# Minibinder variants against a DinB-like domain-containing protein

The target was a bacterial DinB-like domain-containing protein.

Target sequence: MPFRLDAVVAALARTPAVLDALLRTLPDEWVDGTEGPGTWSPRQVVAHLVDGERVDWTVRARAILAKETPTFAPYDIGGSVEQATDRPLTAWLDAFADARAENLAWLRSAHLTEVDLERTGIHPTFGLVTLRQLLATWVVHDHGHIVQIARTLARQSRDEVGPWTAFLSVFDG

Starting binder: SLIDRMIEIVKNEKEPFYQKMLALARHLKVSESPRKEEYANEAGEILQTYIDIKKKGGPSPKDKETLRVLRRRVENLIEFF

Here is the predicted structure of the unmutated complex.
């Protein structure tokens, strides 16, 4: 599917409401459940998404627009993941929605052109990348974490579904 | 280094899990994270456990559950390197 900036913005705008609907009123034991030792809970995933809003997507996008082919600053993973249980889930959900709204306000005000979308940066691992690729990745990253959350929530009920366990492909992966 | 050893183990492998481990090790090699050593140790543990299970040729039900969890752990580690 060809890149469409308006579709990207619309998808990014929906993610806070999707996470809110999936999570806001669930019991802590569901929100803090995991897929196994060393995997993230939904609370940890939302905390991770807040970090990305603060230090990744628009920071890199602004860098690309500010100068010719910048090298992206190092990204530090995950103080928020380690601290996820220090705050209620509602605080993480509200922080994510607020940070996303600020980032989208900036993105809309940037009035990106097709020339802008071809501008480049240097990713420390992937090398040369375009602004178009960065923005598309931001959307796919949201979708990947929505899948992760939904799959993790489903697993909390795996022992309760009786004979349907063999038919529910969400348990296979 | 542990990171260099991981790259050597997986650099010619085609299996999706090993390709993800290669990407992770390459990210860690250039990382400036203060937690780089912690992440490298976890990645090394994951890789070694995966290799040990795959050598068996016929993984048990418990081994299959372990492999599933290892894939999820790798997915989280490669988020934003």

All structures and binding outcomes here were computed rather than measured.

## Helix 4 and the loop before helix 3

Design 1 made R35Y and R68V in the starting binder. Loop residue R35 had formed a salt bridge with target E82, while R68, on helix 4, had hydrogen-bonded to the target's E35 backbone and lain against its R155 and G173. The pair was expected to hurt binding. Y35 found no stable partner and V68 kept only target G173, so the lost polar contacts were the likely cost.

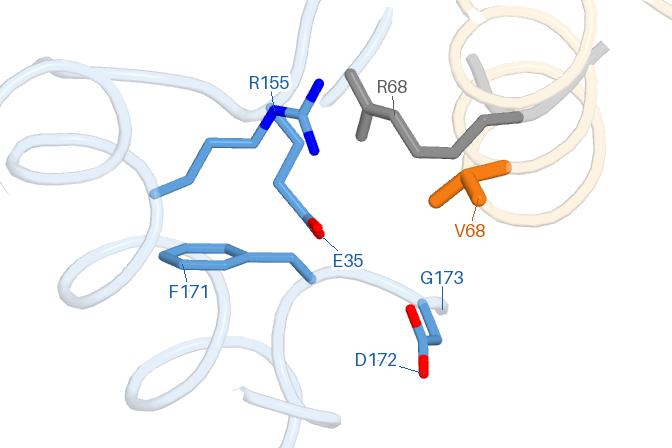
R68V near target E35, R155 and G173, with the old side chain gray, the new one orange and target residues blue. Throughout, dashed lines are the polar contacts of just the one model drawn; some don't hold up in repeat predictions, and the text doesn't count them.

Design 2 tried R72Y and N76Y on helix 4. R72 had paired with target E35, and N76 had rested on target W40 while hydrogen-bonding to target Q148. These mutations were also expected to hurt. Both tyrosines made hydrogen bonds, but the salt bridge disappeared, and two large rings may have fitted this surface poorly.

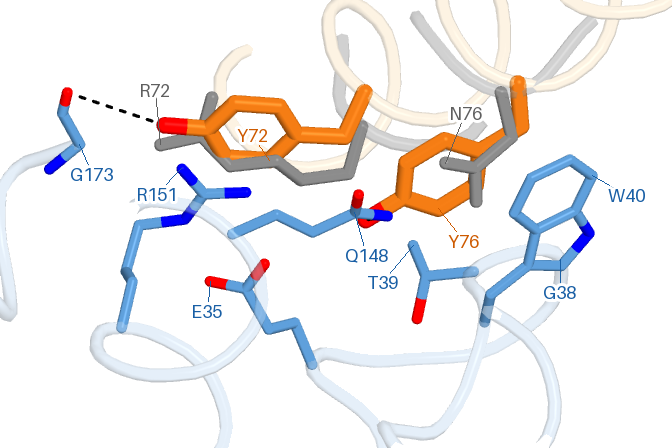
R72Y and N76Y among target E35, W40, Q148 and R151.

Design 3 combined A23L on helix 2 with E79D on helix 4. A23 had lacked a lasting contact, whereas E79 had hydrogen-bonded to target H48, H141 and H145. The combination was expected to help and became the current lead. L23 reached target F126, and D79 held all three histidines with a shorter side chain. Added hydrophobic contact, a less flexible carboxylate or both could have contributed.

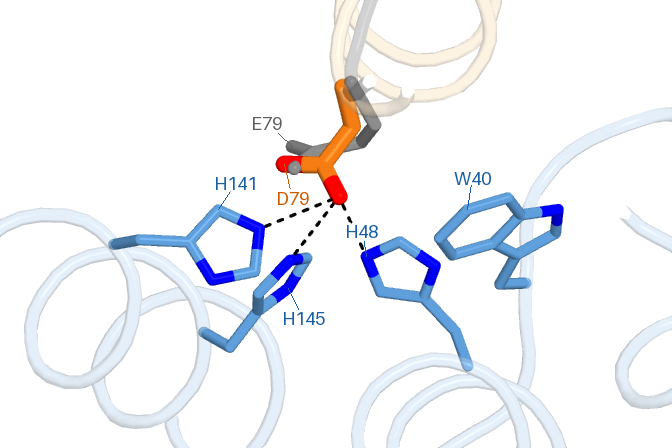
E79D beside target W40, H48, H141 and H145.

Design 4 added E42V and N76K to that lead. E42, on helix 3, had only grazed target G38, while N76 had contacted target W40 and Q148. Binding was expected to suffer. V42 made no persistent contact, and K76 bonded to the target's G38 backbone instead of its Q148, suggesting that lysine was too long to take over the asparagine's role.

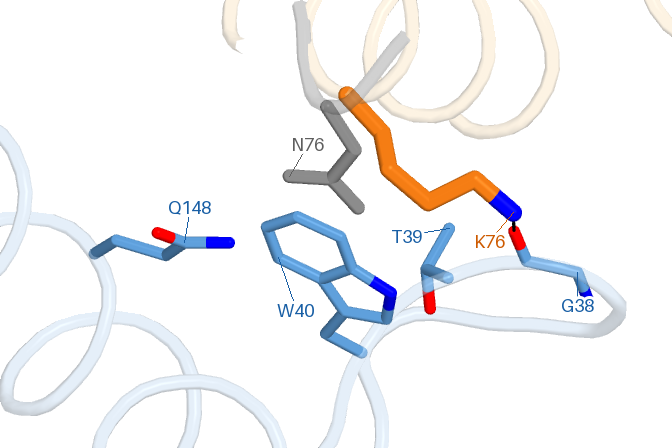
N76K near target G38, W40 and Q148.

## Facing the target's glycine-rich loop

Design 5 carried R35L and V69H. R35 had paired with target E82, and V69, on helix 4, had sat against target G36 and P37. This was expected to hurt badly. H69 bonded to the target's E35 backbone but left its P37, while L35 only brushed the surface. Losing the salt bridge again was a plausible part of the cost.

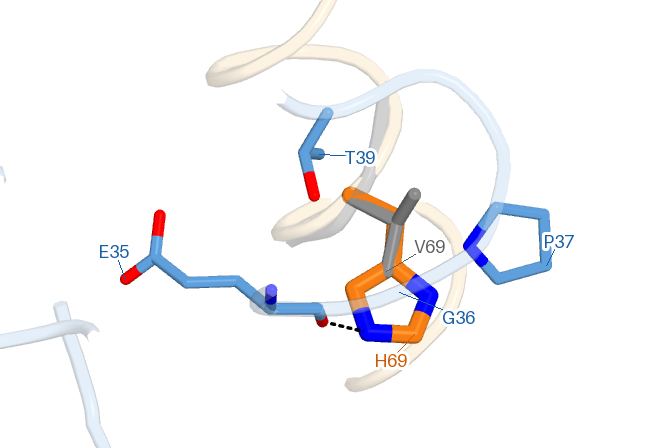
V69H against target E35, G36 and P37.

Design 6 introduced Y39T on helix 3 and R73P on helix 4. Y39 had skimmed target D76 and G78, and R73 had leaned on target G38. Here too, the expected harm was large. T39 touched target I77 and P73 met target G38 and T39, but binder R68 and V69 lost contacts nearby. Proline, which lacks a backbone amide hydrogen, probably disturbed the helix.

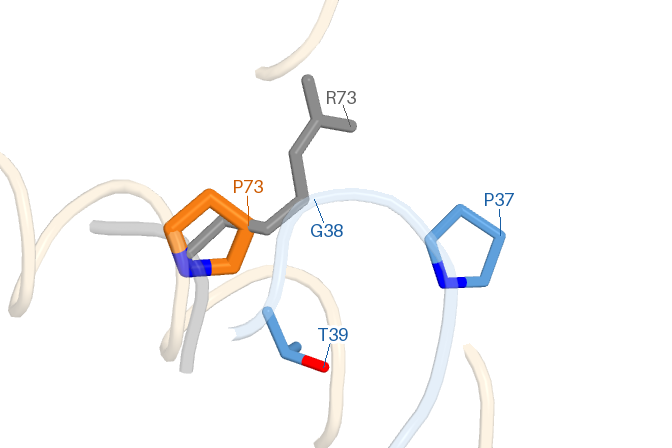
R73P beside target P37, G38 and T39.

Design 7 made Y39H, R73Y and F81R. Y39 had been marginal, R73 had met target G38, and terminal F81 had touched target F126. No appreciable change was expected, and the lead stood. H39 had no regular partner, Y73 stayed on target G38, and R81 lay against target W57, Y75 and H141. The terminal backbone bonds to target R60 and H123 survived, perhaps explaining the tolerance.

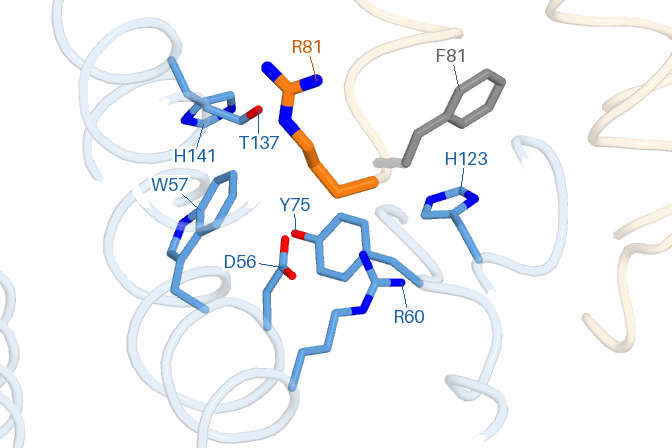
F81R among target W57, R60, Y75, H123 and H141.

## The target's histidine cluster and its flanks

Design 8 brought together L23F, R68L and D79E. L23 had touched target F126, R68 had bonded to target E35, and D79 had engaged the target's histidines. The set was expected to hurt. Although F23 added target T125 and E79 kept the histidine bonds, L68 retained only target G173. That loss echoed design 1, though the return to glutamate could also have mattered.

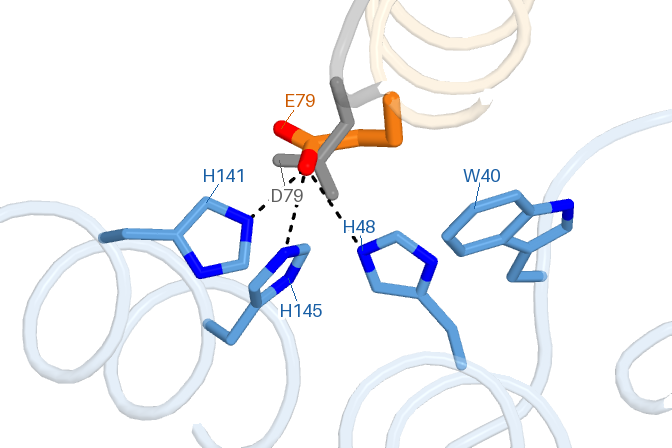
D79E beside target W40, H48, H141 and H145.

Design 9 tested H27M, S33D and F80I. H27, on helix 2, had hydrogen-bonded to target T125, loop residue S33 had grazed target D76, and F80, on helix 4, had rested on target Y75 and I77. The mutations were expected neither to help nor to hurt, and were not kept. M27 lay on target T125 and F126, D33 remained peripheral, and I80 met target W40 and I77, apparently an even trade.

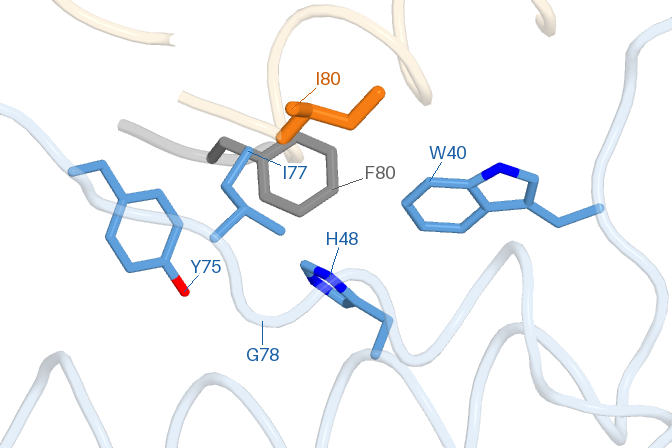
F80I near target W40, Y75 and I77.

Design 10 made E38K, R72I and F80Y. E38, on helix 3, had sat near the similarly charged target E82. R72 had paired with target E35 but lain close to target R151, and F80 had touched target Y75 and I77. Expected to help, this trio joined the current lead. K38 formed a salt bridge with target E82, and I72 fitted against target E35 and T39. Y80 contacted target W40, G78 and V81, with a main-chain hydrogen bond to target I77. Relief of charge repulsion was a likely contributor, though inseparable from the new packing.

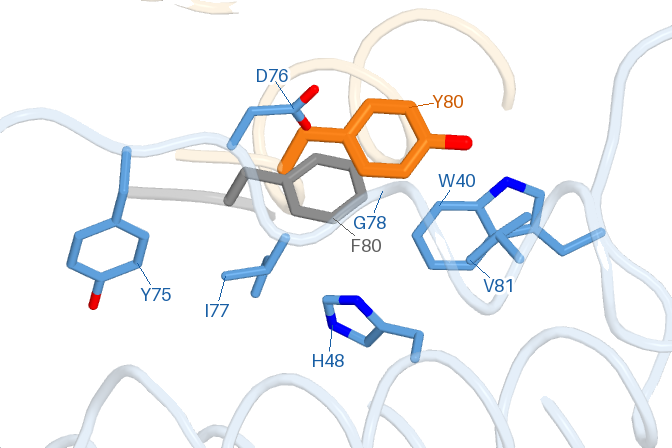
F80Y among target W40, I77, G78 and V81.

Design 11 put H27L and D79S into the new lead. H27 had contacted target T125 and F126, and D79 had bonded to the target's three histidines. Expected binding hardly moved, so the lead was unchanged. L27 kept only packing against target T125, and S79 only against target W40. The contacts did not explain why losing those hydrogen bonds cost so little.

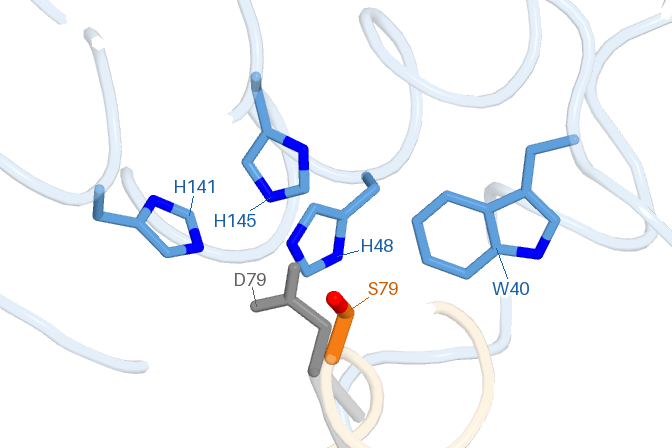
D79S beside target W40, H48, H141 and H145.

Design 12 combined E42K, D79P and F81R. D79 had held the target's histidines, while E42 had just reached target G38 and F81 had brushed target R60, Y75 and H123. The changes were expected to hurt severely. K42 found no partner and P79 lost the histidines, although R81 bonded to two of them and paired with target D56. Since serine had been tolerated at binder position 79, helix distortion by proline seemed the likeliest cause.

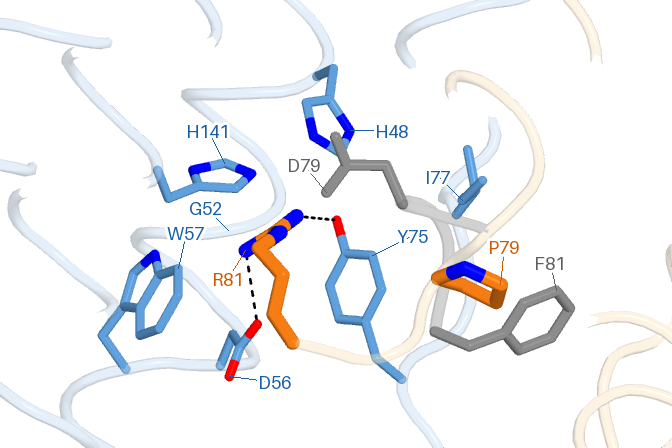
F81R and D79P near target H48, D56, Y75 and H141, with the old binder laid onto the new pose.

## Helix 2 and the target's T125 loop

Design 13 tried H27F and V30A on helix 2. H27 had hydrogen-bonded to target T125, and V30 had covered target P124. The expected effect was neutral, and neither mutation was carried forward. F27 spread across target H123, T125 and F126, possibly offsetting the lost hydrogen bond and the alanine's fainter contact.

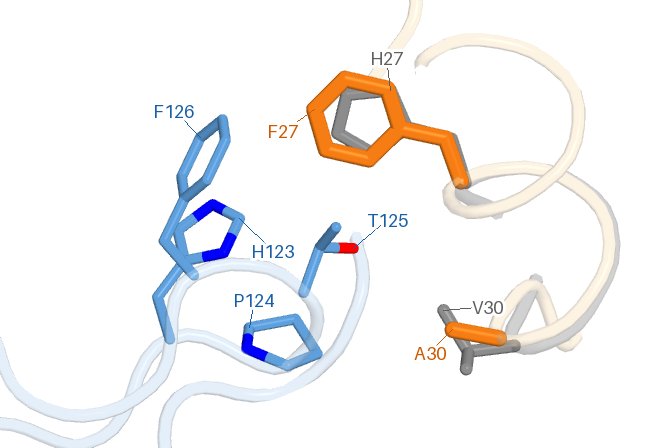
H27F and V30A along target H123, P124, T125 and F126.

## Around target W40

Design 14 paired R73Y with N76S. R73 had rested on target G38, and N76 had engaged target W40 and Q148. Binding was expected to suffer greatly. Both replacements kept those partners, so the local contacts offered little explanation, but binder R26 and H27 lost contacts with target T125, hinting at a shifted pose. R73Y had been tolerated in design 7, which cast suspicion on N76S without isolating it.

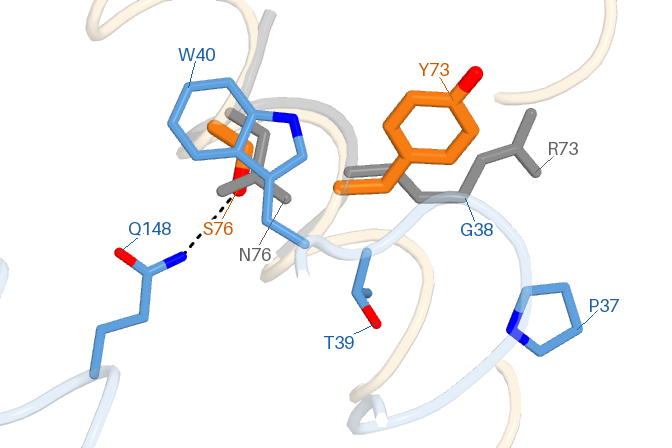
N76S and R73Y near target G38, W40 and Q148.

Design 15 made R35K and Y80L. In the current lead, R35 had paired with target D76, and Y80 had touched target W40, G78 and V81. The two mutations were expected to help and were kept. K35 formed a salt bridge with target E82, while L80 preserved the packing on target W40 and the main-chain bond to target I77. Better charge pairing or an easier fit for leucine could have accounted for the gain.

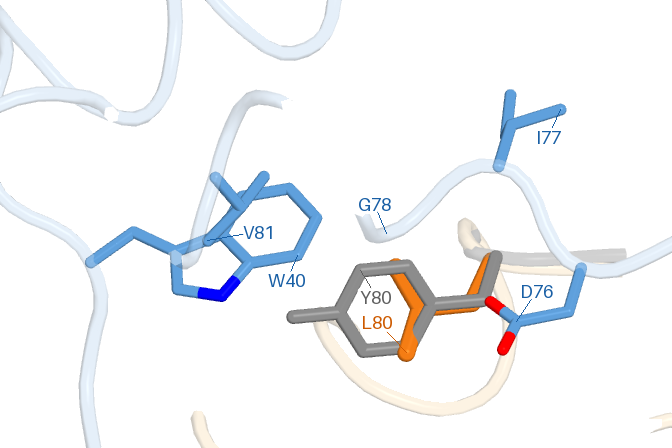
Y80L beside target W40, I77, G78 and V81.

## The whole interface

Design 15 was the best overall and was predicted to bind far better than the start. It carried A23L, R35K, E38K, R72I, E79D and F80L.

Final binder: SLIDRMIEIVKNEKEPFYQKMLLLARHLKVSESPKKEKYANEAGEILQTYIDIKKKGGPSPKDKETLRVLRIRVENLIDLF

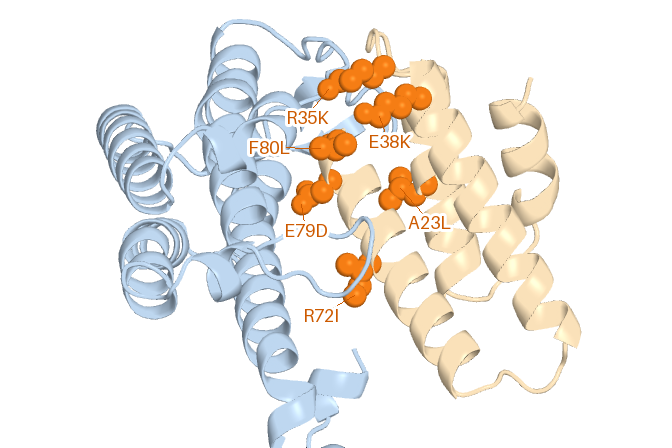
The final complex, with the target pale blue, the binder pale orange and side chains that differ from the start as orange spheres.

Because mutations always came in groups, the preferences at individual positions remained inferences. The predictions favored an intact helix 4 carrying most of the interface: arginine at 68 by the target's E35 backbone, valine at 69 on its G36 and P37, isoleucine at 72 against its E35 and T39, asparagine at 76 for its Q148, and leucine at 80 on its W40. Aspartate at binder position 79 suited the target's histidines, although serine was tolerated. On the flanks, the predictions favored leucine at 23 against target F126 and positive side chains at 35 and 38 near target E82, while binder position 27 accepted several hydrophobic residues. They disfavored designs that put proline in helix 4, replaced binder N76, or removed the positive charge from binder position 35 or 68.